The target is a DUF2004 domain-containing protein from Acaryochloris: MFEIPYFGKIDNQNLPDYLETEIQFDKKSVELDLNFEALSLGEVELHQIKVFLGLLPQNIRLAQKYLNHLAKDNELVVEYFECHQDLIEDYGLRLELGTLILTRVGIYPSNECYSVFDFTFPNDLSDRFLSVVLNHDSCLIDITHES

Our starting minibinder is: MKKLMIILENGGEYSILTMSLPEVDEDGNVTIYTNTHKVPKLSKEERKEFMEEKLEEFLDEYGLDLEDFEFFEFDDDDDDDLFLVNIDTEEDDN

Modelled complex:
Amino acid sequence: MFEIPYFGKIDNQNLPDYLETEIQFDKKSVELDLNFEALSLGEVELHQIKVFLGLLPQNIRLAQKYLNHLAKDNELVVEYFECHQDLIEDYGLRLELGTLILTRVGIYPSNECYSVFDFTFPNDLSDRFLSVVLNHDSCLIDITHES
Amino acid sequence: MKKLMIILENGGEYSILTMSLPEVDEDGNVTIYTNTHKVPKLSKEERKEFMEEKLEEFLDEYGLDLEDFEFFEFDDDDDDDLFLVNIDTEEDDN
């Protein structure tokens, strides 16, 4: 039996494929999922999960900073906002990275792409994400446009 | 495995340095030790020295040396907030 932040006690003899819950961050609901993908987890992997989740608020702030560090003329940023030009006209939204909110954190303990932080427009106005990918040490792996 | 997370957040008159050291005990409980410092406006070199001094003081409280950690992305000369994420060296703690 393992105690995991946000998820409570987990039976290490019968790990599910994934766990999911909802957390509050900055008074907004964020989906949090932990994806075991039929892995057998040793003490090292469990340690990494506990540490990463124990620092989740810090990891979220770090993901936000990595995203906001992108230059405005970055191809990813330009492409993402070009897909959303209607939002200015229809809803008066500003097309800038500071408008995006975190909606999901996904954790993949078996993966070099350990964690994924999905950012998008508020109020479900878009099904496209800018996703910040961190490794288990919270180092930036990639930022991607997902749909 | 030992991990140290360091975040420097720029403010108007100061930056805020936050150092977080997670520890997992023998029972699997996680404790996050955190220390926060106001960092006055300093030259880039003075700020690095200030941060290293505070890191050494923080680590000394827990019997650790700064030399046991690898640093990534410490030096940045643009206007953005500086993020410093340190990766613990893998040690067998036997």
């Amino acid at each position: 039996m393992f105690e995991i932040p946000y998820f409570g006690k987990i039976d290490n003899q019968n790990l599910p494929d994934y766990l999911e819950t909802e957390i509050q961050f900055d008074k907004k609901s964020v989906e949090l999922d932990l994806n075991f993908e039929a892995l057998s987890l040793g003490e090292v992997e469990l340690h990494q999960i506990k540490v990463f989740l124990g620092l989740l608020p810090q990891n979220i702030r770090l993901a936000q900073k990595y995203l906001n560090h992108l230059a405005k003329d970055n191809e990813l940023v330009v492409e993402y906002f070009e897909c959303h030009q209607d939002l200015i006209e229809d809803y008066g939204l500003r097309l800038e990275l500071g408008t995006l909110i975190l909606t999901r954190v996904g954790i993949y303990p078996s993966n070099e792409c350990y964690s994924v932080f999905d950012f998008t427009f508020p109020n479900d106005l878009s099904d496209r994400f800018l996703s910040v990918v961190l490794n288990h040490d919270s180092c930036l792996i990639d930022i991607t446009h997902e749909s | 495995m030992k991990k140290l997370m360091i975040i420097l957040e720029n403010g108007g008159e100061y930056s805020i340095l936050t150092m977080s050291l997670p520890e997992v005990d023998e029972d699997g409980n996680v404790t996050i030790y955190t220390n926060t410092h106001k960092v006055p406006k300093l030259s880039k070199e003075e700020r690095k020295e200030f941060m290293e001094e505070k890191l050494e003081e923080f680590l000394d409280e827990y019997g650790l040396d700064l030399e046991d950690f690898e640093f990534f992305e410490f030096d940045d000369d643009d206007d953005d907030d500086l993020f410093l994420v340190n990766i613990d060296t893998e040690e067998d703690d036997n």

Every structure and binding outcome here is computed, not measured.

We begin with three binder substitutions: F to L at position 72, F to M at position 83 and I to V at position 87. The old residues, in strand 4, strand 5 and a loop, make no lasting target contact. The resulting complex is predicted to be about as tight as that of the parent, our best design so far, so the parent stays. M83 reaches the target's L62 and Y66, apparently to little benefit.

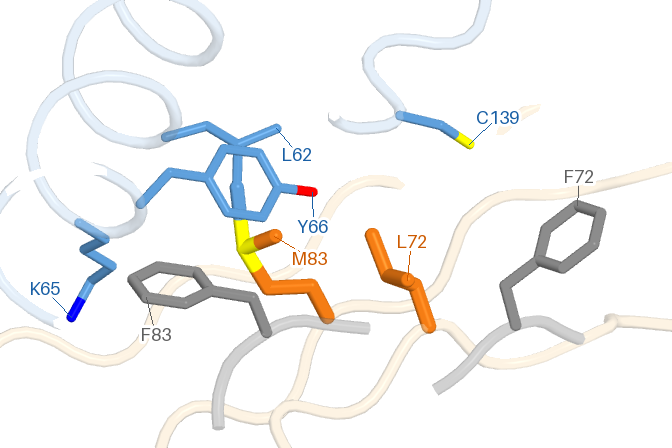
F to M at position 83 and F to L at position 72, old side chains gray and new orange, with target L62, K65, Y66 and C139 in blue. Only one of the repeated predictions is pictured each time, with dashes for its possible hydrogen bonds; a bond that most other predictions lack is treated as absent in the text.

Next come V to D at position 24, D to S at position 81 and F to Y at position 83. V24, in strand 2, rests on target H47; D81 grazes target K65; F83 has no stable partner. One would expect this variant to bind far more weakly than the parent. It has no reliable placement on the target. Putting charge into a packed site may be costly, but the three effects cannot be separated.

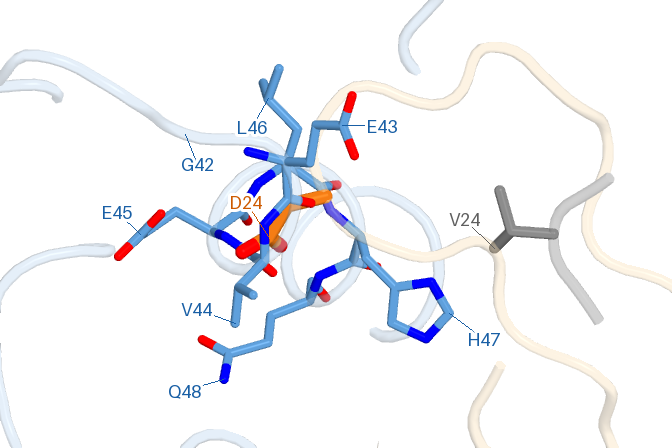
V to D at position 24, overlaid on the parent's pose beside target G42 through Q48.

Now take K to Y at position 3, in strand 1. The lysine lies against target D137 and hydrogen-bonds to the target's H136 backbone and S138. Engineered into the parent, this substitution is predicted to loosen binding greatly. No convincing complex emerges. A rigid aromatic ring probably cannot reproduce the bonds that flexible lysine offers this target loop.

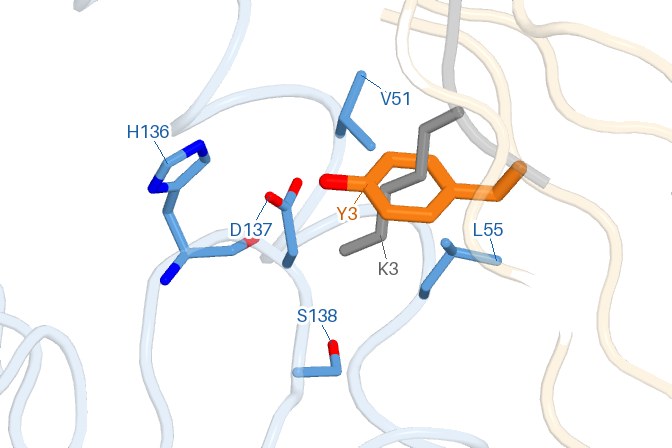
K to Y at position 3, overlaid on the parent's pose near target H136, D137 and S138.

Consider N to R at position 86, a loop site without steady contact. Should it be made, recognition of the target is expected to improve, and this design becomes the parent. The arginine finds no lasting partner either, although binder M5 gains target L62 and binder V30 gains target V51. Any benefit seems indirect.

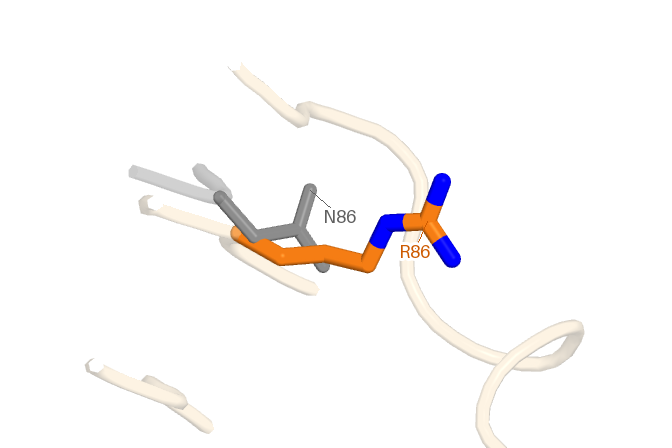
N to R at position 86, with no target residue near enough to draw.

The next design combines V to L at position 30, D to F at position 75 and L to I at position 84. V30, in strand 3, sits against target K50 and V51; the others, in strands 4 and 5, have no regular partners. The prediction classes it as strongly affinity-reducing. With no dependable bound structure, we cannot single out a cause.

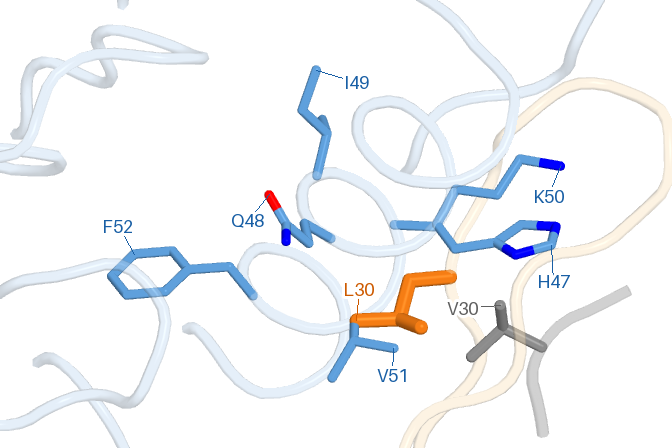
V to L at position 30, overlaid on the parent's pose beside target H47 through F52.

We turn to I to L at position 7, I to V at position 32 and F to V at position 72. I7 touches target Q58, L62 and K65, I32 covers target G54 and L55, and F72 has no settled contact. Swapped into the parent, these changes severely impair predicted binding. The binder finds no clear position. Shrinking two hydrophobic side chains might weaken the interface or the fold.

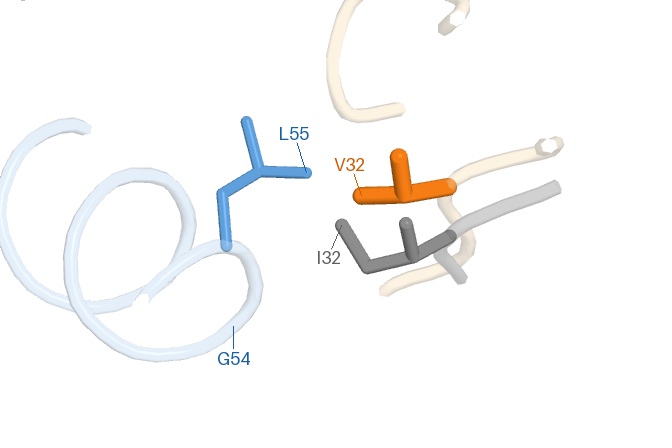
I to V at position 32, overlaid on the parent's pose by target G54 and L55.

Another design regroups V to L at position 30, F to V at position 72 and D to F at position 75. Of these, only V30 steadily touches the target, at K50 and V51. The modelled complex is likely far looser than the parent's. Its geometry is uncertain, and although each substitution has appeared in an unfavorable design, none has been tested alone.

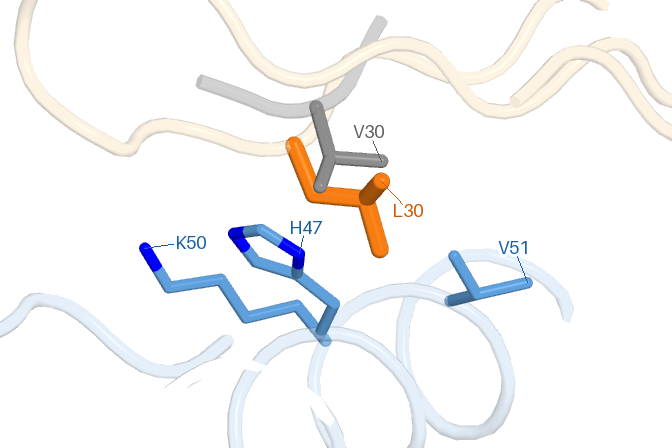
V to L at position 30, overlaid on the parent's pose near target H47, K50 and V51.

Now we have S to D at position 20, D to R at position 75 and I to V at position 87. In this parent, S20 on strand 2 hydrogen-bonds to target Q58, I87 leans on target D137, and D75 lacks a partner. One would expect much weaker binding than the parent's. No trustworthy arrangement results. Aspartate may disturb the bond to Q58, though the other substitutions could also matter.

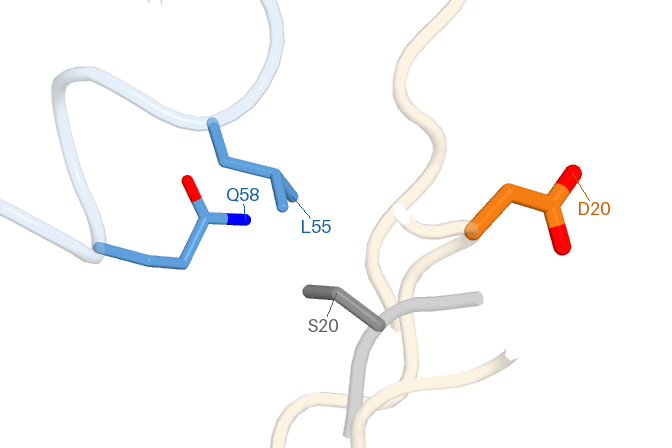
S to D at position 20, overlaid on the parent's pose beside target L55 and Q58.

Next are I to L at position 7, P to A at position 22 and D to N at position 27. I7 meets target Q58, L62 and K65, P22 meets target V51 and L55, and loop residue D27 touches nothing consistently. Built into the parent, the substitutions tighten predicted binding, and all three carry forward.

L7 now lies against target Q58, R61 and L62, A22 keeps the proline's partners, and N27 remains free. Along strand 1, M1, K3 and M5 gain target Q48, V51 and N59, respectively. Alanine restores a backbone NH that proline lacks, which might help the sheet settle against the target's helices, but the credit belongs to the group.

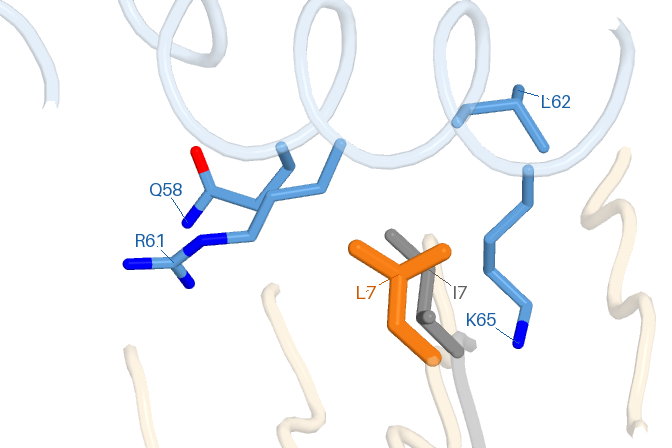
I to L at position 7, with target Q58, R61, L62 and K65.

On this parent we try V to L at position 30, T to E at position 34 and D to F at position 75. V30 contacts target K50, T34 only brushes target Q58, and D75 has no firm contact. Should these substitutions be made, recognition is predicted to improve, giving us a new parent.

L30 spans target P5 and K50, E34 hydrogen-bonds to target Q58, and binder V24 gains target K50. F75 nestles among target L62, K65, Y66 and H69, whose rings and aliphatic carbons suit a phenyl group. Notice that L30 and F75 appeared together in two much poorer designs. Their value seems to depend on their companions or on the parent.

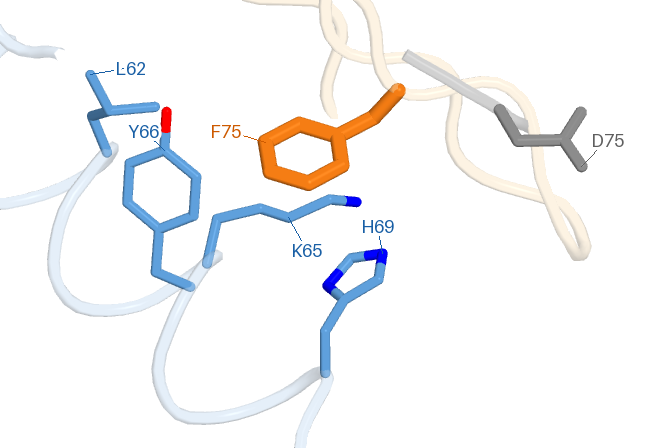
D to F at position 75, with target L62, K65, Y66 and H69.

Take E to Q at position 9, A to L at position 22 and R to M at position 86. E9 forms a salt bridge with target R61, A22 sits on target V51 and L55, and R86 has no steady partner. This design is computed to be sharply affinity-reducing. Q9 scarcely reaches R61, L22 adds target G54, and M86 stays unengaged. Meanwhile M1 loses target Q48, and M5 loses target N59 and L62. The missing charge pair may hurt, and the bulkier leucine may lever strand 1 away.

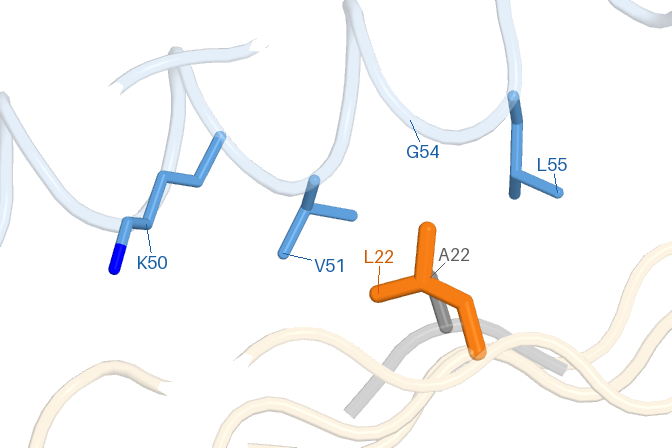
A to L at position 22, with target K50, V51, G54 and L55.

Here is I to V at position 32 alone, where strand 3 covers target G54 and L55. Swapped into the parent, it leaves predicted binding essentially unaltered and is not kept. Valine holds G54 but loses L55, so that contact seems dispensable here.

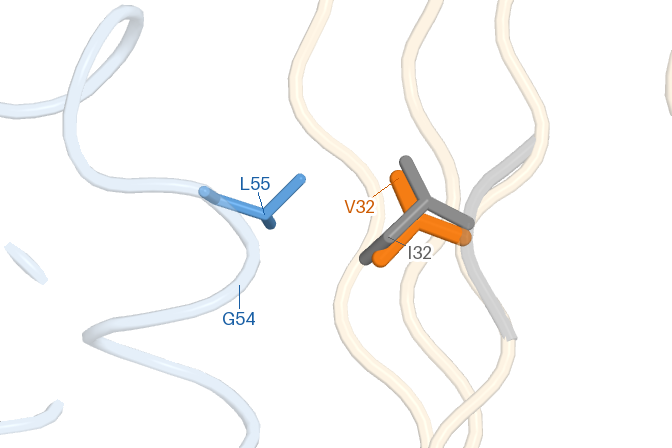
I to V at position 32, with target G54 and L55.

The following design carries M to S at position 1, L to Y at position 7 and D to F at position 93. M1 lies across target H47, Q48 and V51, L7 touches target Q58 and R61, and loop residue D93 has no stable contact. The predicted complex is looser than the parent's. S1 merely skims H47 and V51, while Y7 keeps the leucine's partners and F93 finds none. Lost methionine packing is a plausible cause, though not an isolated one.

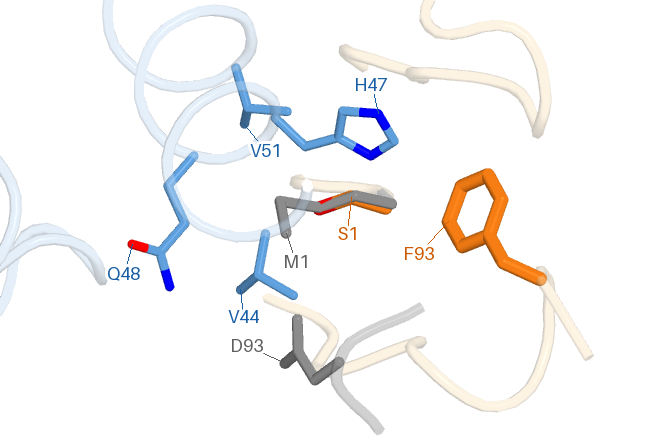
M to S at position 1 and D to F at position 93, with target V44, H47, Q48 and V51.

Now consider L to V at position 82, a strand 5 site with no persistent contact. One would expect this variant to bind about as tightly as the parent, which we retain. V82 touches target K65, apparently adding little.

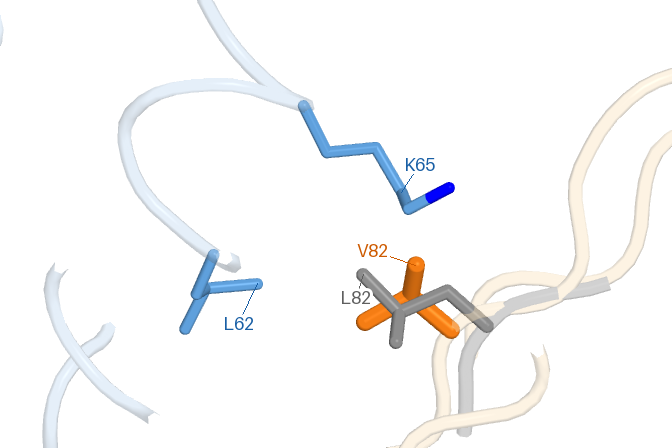
L to V at position 82, with target L62 and K65.

Then come M to E at position 1, E to Q at position 9 and L to F at position 84. M1 covers target H47, Q48 and V51, E9 pairs with target R61, and L84 has no regular partner. Engineered into the parent, these substitutions loosen predicted binding. E1 loses Q48, Q9 gives up the salt bridge, and F84 gains nothing. Both designs containing Q9 fare worse, which suggests, without proving, that the charge matters.

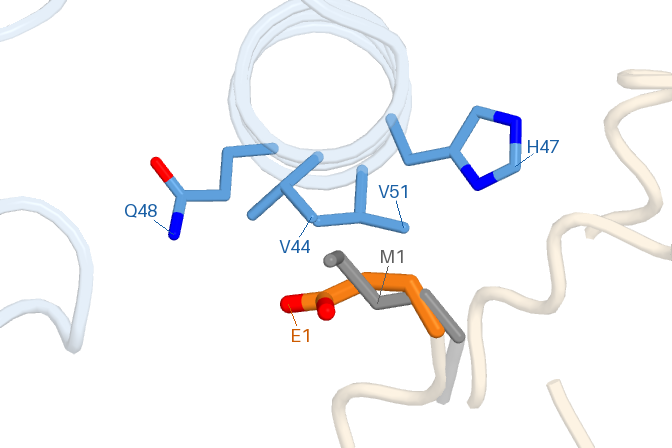
M to E at position 1, with target V44, H47, Q48 and V51.

We also try D to I at position 81, a loop site without lasting contact. Should it be made, recognition is expected to continue much as before, so the parent stands. The isoleucine likewise finds nothing on the target to hold.

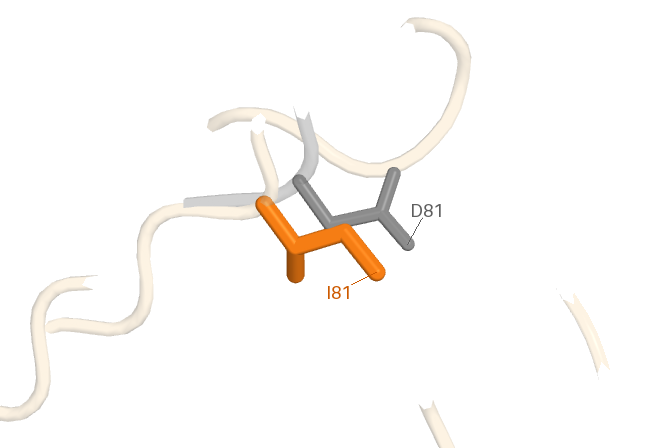
D to I at position 81, with no target residue near enough to draw.

The best design overall carries L7, A22, N27, L30, E34, F75 and R86. It has a confidently modelled interface and is predicted to bind far better than the start: MKKLMILLENGGEYSILTMSLAEVDENGNLTIYENTHKVPKLSKEERKEFMEEKLEEFLDEYGLDLEDFEFFEFFDDDDDDLFLVRIDTEEDDN

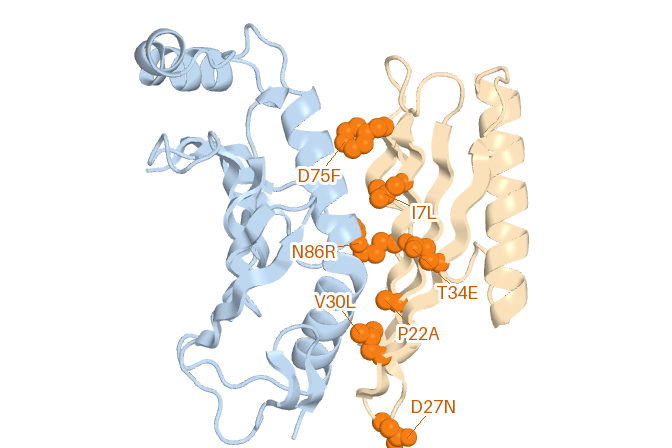
The whole final complex, target pale blue and binder pale orange, with side chains that differ from the start as orange spheres.

So what does this target want? The predictions favor strands that lay nonpolar side chains along its helices: methionines at binder positions 1 and 5, aliphatic residues at 7, 24, 30 and 32, a small residue at 22, and an aromatic ring at 75 beside target Y66 and H69. Around these they favor specific polar partners: K3 for the target's H136 backbone and S138, an acid at 9 for target R61, and S20 and E34 for target Q58. They also favor R86, though it makes no steady contact.

They argue against tyrosine at 3 and, less certainly because these substitutions came in groups, against serine or glutamate at 1, a neutral residue at 9, aspartate at 20 or 24, and extra bulk at 22.